# Designing a minibinder for ribosomal protein S7

The target is ribosomal protein S7 from Cephaleuros.

Target sequence: MLQLKEITKQNPIEILEKAVQNASPTVEVKAKRIGGAVYQVPIKVARPRAQTLALRWILMETKSKSRKSIVLNLSNGILEASKGSGLAIRKKEELHRAAEAN

Starting minibinder: DDEIDEQVIRLLKAFLEALTLFAGASSPRALHRLNPIFDRLVDRFLRSWDRGAGSDDREEAREALEEFEEELEAIIREEAAD

Predicted starting complex, target first:
Amino acid sequence: MLQLKEITKQNPIEILEKAVQNASPTVEVKAKRIGGAVYQVPIKVARPRAQTLALRWILMETKSKSRKSIVLNLSNGILEASKGSGLAIRKKEELHRAAEAN
Amino acid sequence: DDEIDEQVIRLLKAFLEALTLFAGASSPRALHRLNPIFDRLVDRFLRSWDRGAGSDDREEAREALEEFEEELEAIIREEAAD
């Protein structure tokens, strides 16, 4: 409940911007074929694609359907991402770990 | 391309503004009405980003966004006029 009040009492645009910023990756891996072999190569993520990935992950969390209100699920998901936690942040961290491993 | 991302950002802003408006007005009726519409919209956006998505899926997402914006405006008018 406090989280919902924070969204409704704060500037929602700033909260959304922070959530997207926190969930936006800077690197990812891409499979490349070089000399007949396939390698996982880390590449920088352009800002437009980083935004798409962040938004996709935030929206995916709402699909988990903790029951009834997708509106509340999205509000909580955005708030969690703005604080650096939640599914979208875990997805970003997984992508970064994969890039660092290569 | 960036066009879908801008539409999603616009959706999220409209959603957050509606939440602020209705939470301040203590109108759970308005939130209840928005929930299924928003659920369909999210489904269509996620489909538009799916691996097998084509131009038809992106067009459906744009149409869903327009429908959501129309419904939101209608709900706001109804709450203002009571």

Every structure and every change in binding described here is a computed prediction, and none has been measured.

## The second helix at Leu46

The first design carries Leu46Arg. In the starting binder, Leu46 sits on the second helix and rests against the target's Leu59, Met60 and Lys63. Predicted affinity falls sharply, and the variant has no reliable bound pose. A likely reason is that arginine brings a positive charge into a greasy patch, right beside a positive target lysine. The starting binder remains the parent, the best design so far and the one on which the next is built.

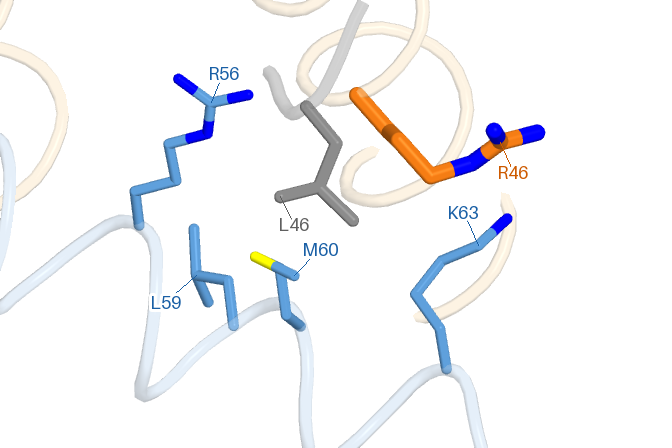
Leu46Arg, laid onto the parent's pose near target Arg56, Leu59, Met60 and Lys63, with the old side chain gray, the new one orange and target residues blue. Throughout, dashed lines are the polar contacts of just the one model drawn; the text follows the consensus of the predictions, so the two can differ.

## The far end of the first helix

Thr20Val + Ala23Gly changes two residues on the binder's first helix. Thr20 only grazes the target's Ile7, Thr8 and Pro12, while Ala23 sits against Thr8. The pair scores above the parent and takes its place.

Val20 now packs against target Pro12, and Gly23 hardly reaches Thr8. Nearby, binder Phe15 gains target Ile78 and binder Leu19 gains target Ile7. Trading a hydroxyl for a methyl may suit the nonpolar proline ring, and glycine may let the helix settle closer, but this design cannot separate the two effects.

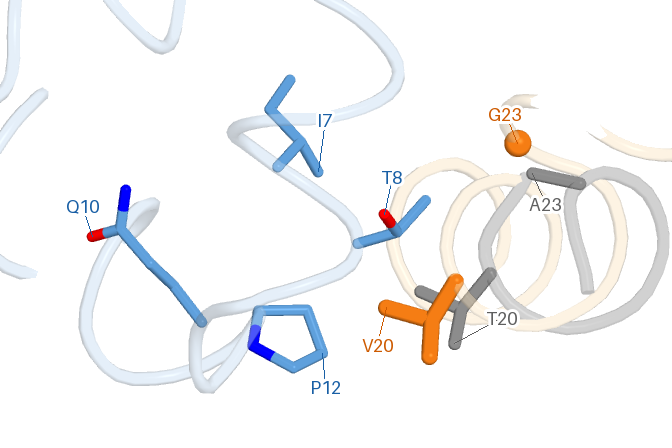
Thr20Val + Ala23Gly, with target Ile7, Thr8, Gln10 and Pro12.

Gly24Arg alters the loop just past that helix, where the glycine has no consistent contact with the target. Predicted affinity holds level, and the parent stays. Arg24 does reach target Thr8, but a flexible side chain at the rim may gain too little from one touch to matter.

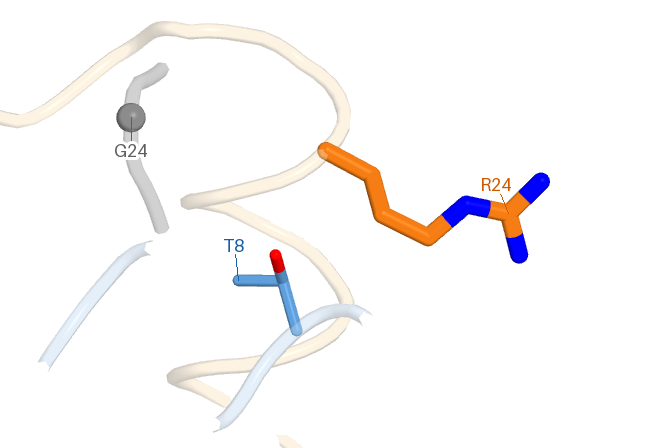
Gly24Arg beside target Thr8, with the old binder laid onto the new pose.

## Around the target's Thr52 and Leu55

Trp49Met replaces a large ring on the binder's second helix that covers the target's Thr52, Leu55, Arg56 and Leu59. The design scores about even with the parent and is not adopted. Met49 retains only Leu55 and Arg56, and binder Leu19 loses target Ile7. A flexible hydrophobic chain apparently does enough here, even with less coverage.

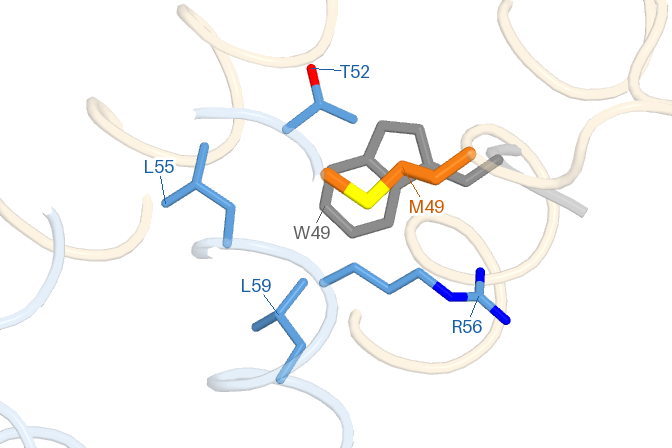
Trp49Met, with target Thr52, Leu55, Arg56 and Leu59.

Asp5Thr + Lys13Arg returns to the first helix. Binder Asp5 hydrogen-bonds to target Thr52 and packs against Thr52 and Leu55, while binder Lys13 leans on target Ile13. Predicted binding is essentially unchanged, so the parent is kept.

Thr5 preserves the hydrogen bond without the packing, and Arg13 just brushes the target's Ile13, Leu16 and Glu17. Each substitution may conserve what counts, a hydrogen-bonding group in one case and a positive charge in the other, though opposing effects could also cancel.

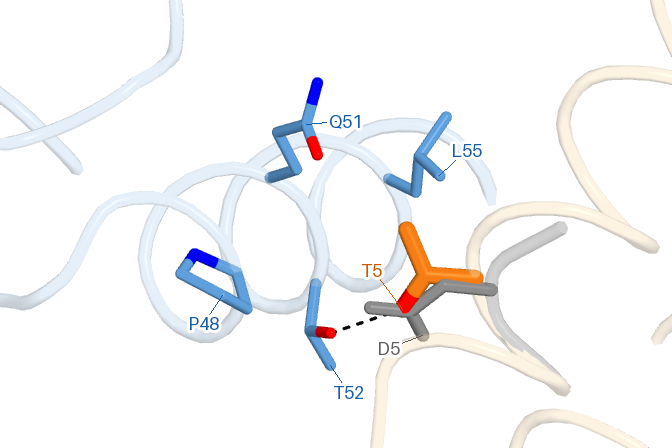
Asp5Thr, with target Pro48, Gln51, Thr52 and Leu55.

## The middle of the second helix

Val42Ile adds one carbon to a binder side chain that lies against the target's Leu59 and Lys63. This design outperforms the parent in silico and becomes the new one.

Ile42 keeps both contacts and extends to target Thr62, plausibly filling space that valine leaves open. Its neighbors shift too. Binder Asn35 gains a hydrogen bond to the backbone of target Lys68, and binder Asp39 gains a backbone hydrogen bond with target Lys63, while binder Phe38 loosens from target Ile70 and Leu74.

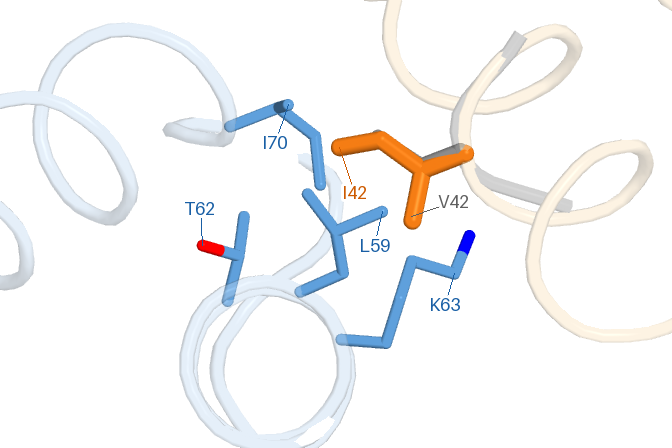
Val42Ile, with target Leu59, Thr62, Lys63 and Ile70.

## The edge of the first helix

Glu6Gln removes a charge from a binder residue that has no lasting contact with the target. Predicted affinity barely moves, and the substitution is set aside. Gln6 skims target Gln51, and binder Phe38 regains target Leu74. Position 6 probably lies too far out for its charge to count for much.

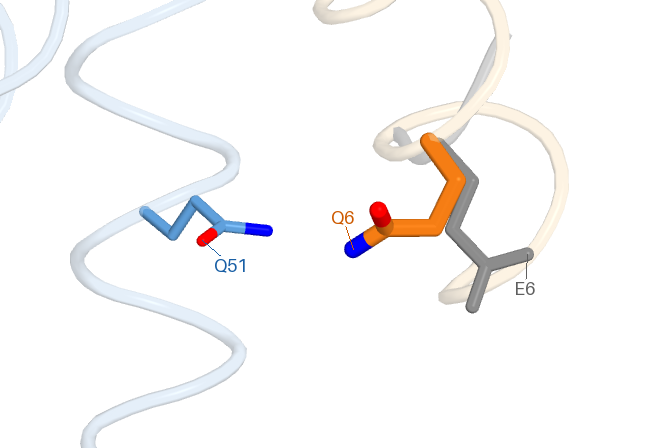
Glu6Gln next to target Gln51.

## The target's Lys63 to Leu74 stretch

Asn35Lys changes a residue on the binder's second helix that hydrogen-bonds to the backbone of target Lys68, Ile70 and Val71 and packs against Ser69. The variant is a far poorer predicted binder, with no dependable pose, and is discarded.

Asparagine's short amide can both donate and accept hydrogen bonds, which suits exposed backbone where a loop runs into a helix. Lysine is longer and can only donate, so it probably cannot reproduce that arrangement.

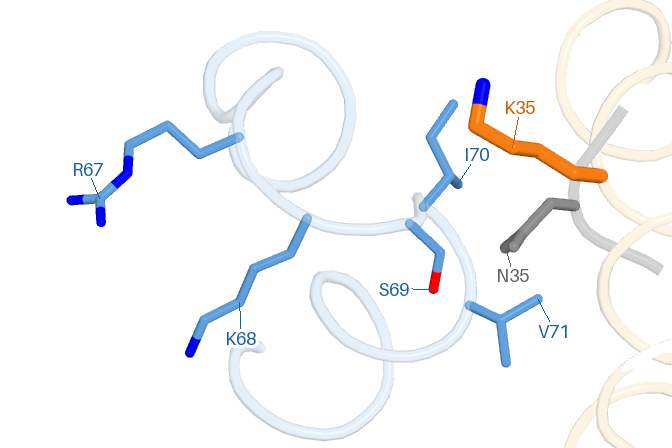
Asn35Lys, with target Arg67, Lys68, Ser69, Ile70 and Val71.

One helical turn along the binder comes Phe38Leu. In the current parent, the phenylalanine makes only glancing contact with the target's Ile70, Val71 and Leu74. Predicted affinity rises sharply, and this design becomes the parent.

Leu38 packs against Ile70 and Val71, and on the other helix binder Glu17 picks up target Pro12. The smaller side chain thus makes the firmer contact. A branched leucine probably nests among these aliphatic residues more easily than a rigid, flat ring does.

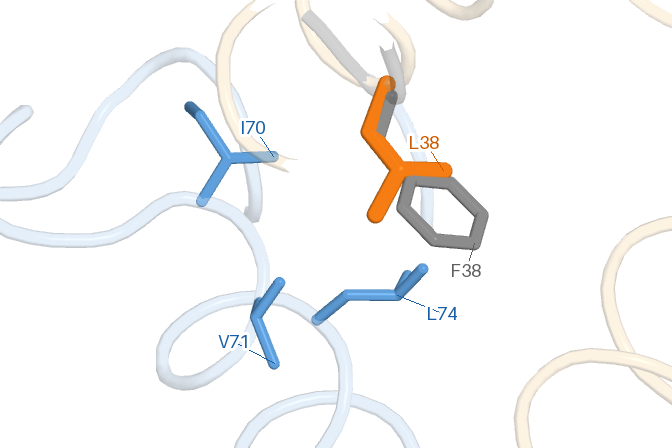
Phe38Leu, with target Ile70, Val71 and Leu74.

Asp39Gly removes the neighboring binder side chain, which forms a salt bridge with target Lys63. The design scores below the parent and is dropped. Gly39 is left with a faint touch on target Ile70, and binder Asn35 loses its packing against target Ser69. The missing charge pair is the simplest explanation, although glycine within a helix may also make it less stable.

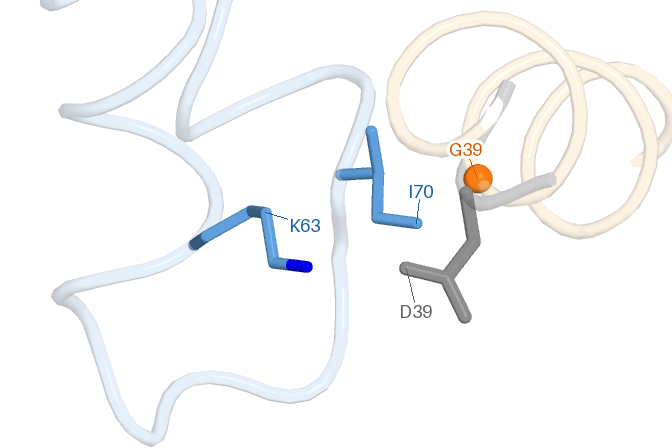
Asp39Gly, with target Lys63 and Ile70.

## The middle of the first helix

Lys13Met swaps a charged binder side chain for a neutral one of similar length. In this parent, Lys13 lies against target Leu16. Predicted affinity falls, so the lysine stays.

Met13 finds no stable contact, and the binder's own Leu16 loses the target's Leu16, although binder Leu31 and Asn35 gain packing on target Val71 and Ile70, respectively. Since arginine was tolerated here alongside Asp5Thr, a positive charge may help, perhaps through the nearby target Glu17. No salt bridge appears to confirm that idea.

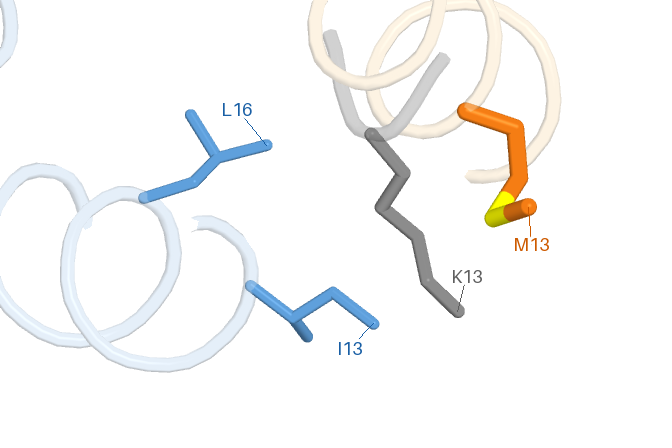
Lys13Met, with target Ile13 and Leu16.

## Polar contacts along the second helix

Asn35Lys is now made in the parent that carries Leu38. Here the binder's asparagine packs against target Ser69 and hydrogen-bonds to the backbone of Ile70 and Val71. The design underperforms by a wide margin in silico and is not kept.

This time there is a pose to inspect. Lys35 rests on target Ile70 but makes neither hydrogen bond. Binder Ile42 also gains Ile70, while binder Lys13 loses target Leu16. The added packing seems a poor substitute for bonds to the backbone.

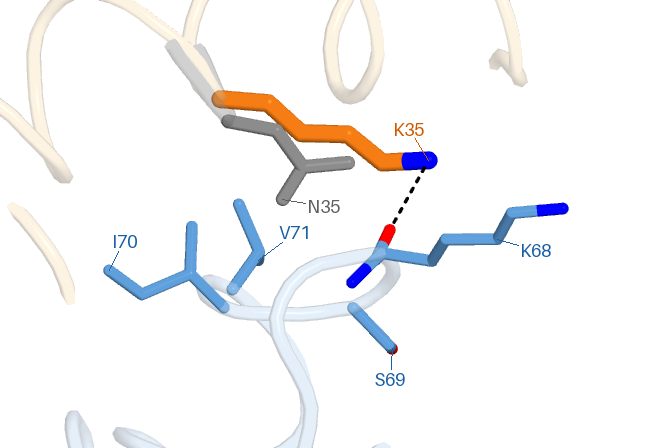
Asn35Lys, with target Lys68, Ser69, Ile70 and Val71.

Asp43Glu lengthens the binder's other salt-bridge partner for target Lys63. The two versions score about the same, and the parent keeps its aspartate. Glu43 forms the same bridge, suggesting that the flexible lysine can meet a carboxylate at either reach.

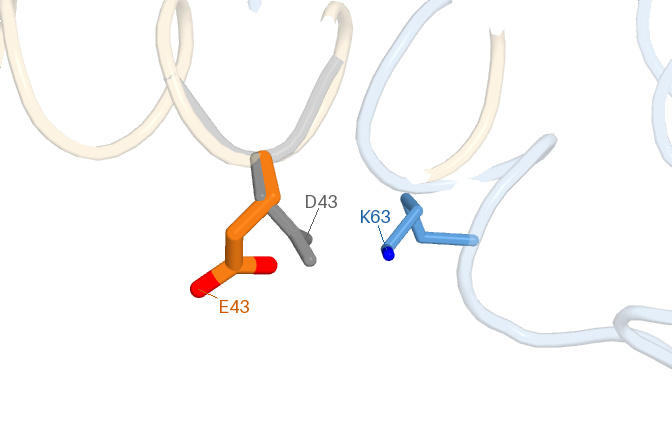
Asp43Glu beside target Lys63.

Asn35Lys + Ala53Tyr combines two binder sites. Asn35 holds target Ser69 and the backbone of Ile70 and Val71, whereas Ala53, in the loop after the second helix, has no regular target contact. Predicted affinity drops steeply, and neither substitution is carried forward.

Lys35 again only packs against Ile70, and Tyr53 finds no steady partner. Binder Leu46 gains target Lys63, but binder Glu17 and Leu38 lose target Pro12 and Val71, respectively. Asn35Lys alone causes a large fall in this parent, so it could account for the result without any effect from tyrosine.

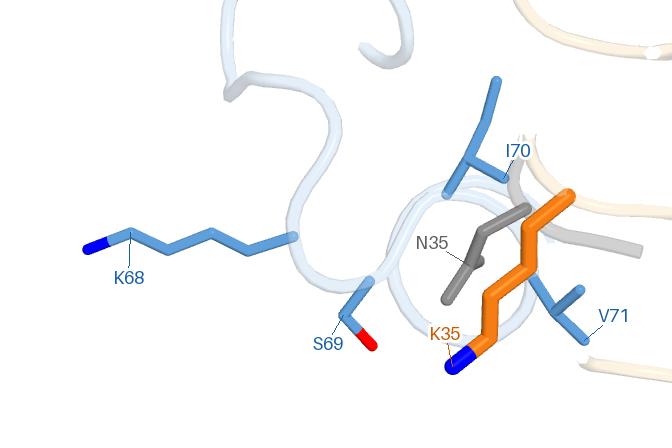
Asn35Lys, with target Lys68, Ser69, Ile70 and Val71.

## Along the face of the first helix

In Lys13Met + Gly24Arg, the binder residues replaced are the lysine lying against target Leu16 and the loop glycine that lightly touches target Thr8. The design scores far below the parent, which stays in place.

Met13 scarcely meets Leu16, and Arg24 has no consistent contact. Binder Asp5 loses its hydrogen bond to target Thr52 and its packing on Thr52 and Leu55, while binder Leu12, Leu31 and Leu38 gain hydrophobic contacts. The fall exceeds that for Lys13Met alone, although Gly24Arg was neutral in an earlier parent. Together they may shift the helix, but the contacts do not show how.

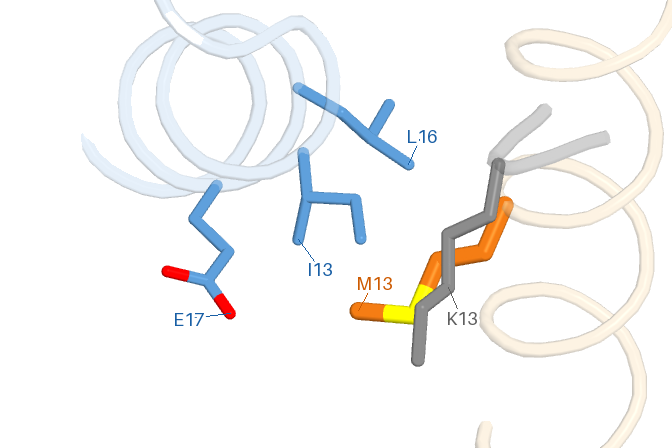
Lys13Met, with target Ile13, Leu16 and Glu17.

Ile9Ala + Phe15Val shrinks two hydrophobic binder residues. Ile9 sits on target Leu55, and Phe15 spans target Val71, Leu74, Ser75 and Ile78. The result is a much poorer predicted binder, and both substitutions are rejected.

Ala9 no longer holds the target, and Val15 reaches only Leu74. Binder Leu12 picks up target Leu55, but binder Asp5 loses its packing on Thr52 and Leu55, and binder Val8 loses target Leu59. Less buried hydrophobic surface is the likely cause, though the loss cannot be divided between the two sites.

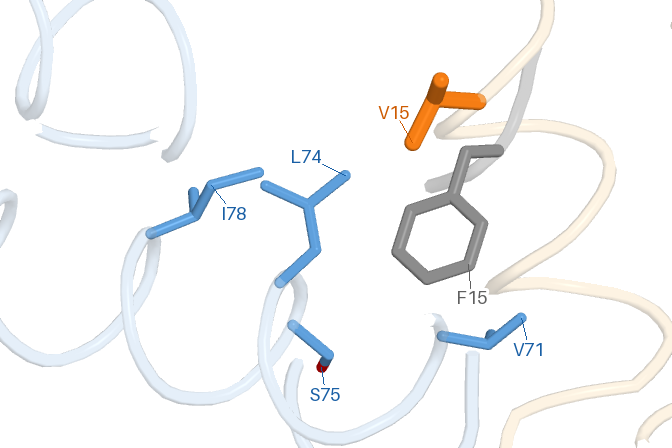
Phe15Val, with target Val71, Leu74, Ser75 and Ile78.

Gly23Ala restores the starting residue at the end of the binder's first helix, where glycine only just touches target Thr8. Predicted affinity falls a long way, and the glycine is retained.

Ala23 packs against Thr8, and binder Leu38 and Leu46 gain target Leu74 and Arg56, respectively. However, binder Val8 loses target Leu59, and the two Leu16 residues part. The methyl may act as a wedge that props the helix away from the target. This design isolates Gly23 as valuable in the current parent, while Val20's own contribution remains untested.

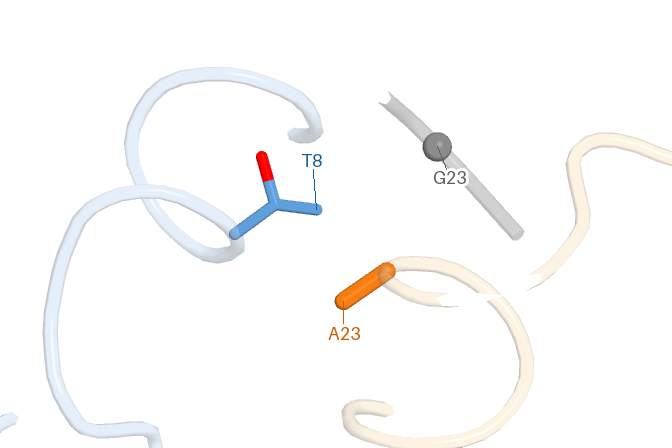
Gly23Ala beside target Thr8.

## What this target wants

The best design overall carries Thr20Val + Ala23Gly + Phe38Leu + Val42Ile. It is a far better predicted binder than the starting sequence, and its interface is modelled with confidence.

Final minibinder: DDEIDEQVIRLLKAFLEALVLFGGASSPRALHRLNPILDRLIDRFLRSWDRGAGSDDREEAREALEEFEEELEAIIREEAAD

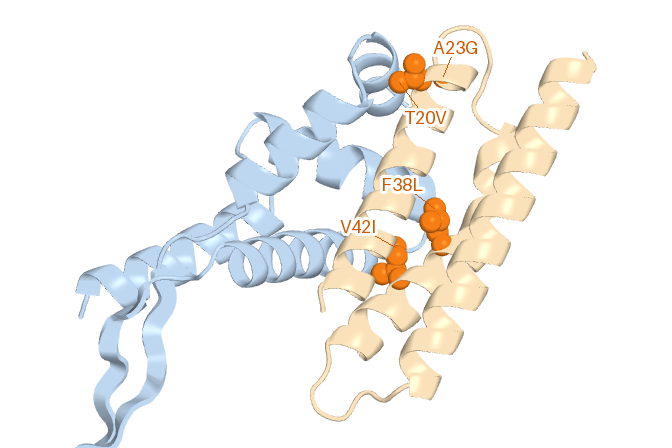
The whole final complex, with the target pale blue, the binder pale orange and side chains that differ from the start as orange spheres.

The predictions favor a hydrophobic face spread over two binder helices. On the first, Val8, Ile9, Leu12, Phe15, Leu16, Leu19 and Val20 cover a target surface that includes Ile7, Pro12, Leu16, Leu55, Leu74 and Ile78. On the second, Leu38 fits target Ile70 and Val71, while Ile42 and Leu46 meet target Leu59. Size is best chosen site by site: leucine over phenylalanine at binder position 38, isoleucine over valine at 42, and glycine over alanine at 23. Position 49 accepts tryptophan or methionine.

Among the binder's polar residues, the predictions favor Asn35 for bonding to the target backbone, and Asp39 together with either acid at 43 for pairing with target Lys63. Position 13 seems to prefer a positive side chain. Asp5 and Asp50 add a hydrogen bond to target Thr52 and a salt bridge to target Arg56, though neither was changed on its own.

The computed results argue against arginine at binder position 46, lysine at 35, glycine at 39, methionine at 13 (especially with Arg24), and shrinking 9 and 15 together. Light new contacts at the rim, as at positions 6 and 24, bring no predicted gain.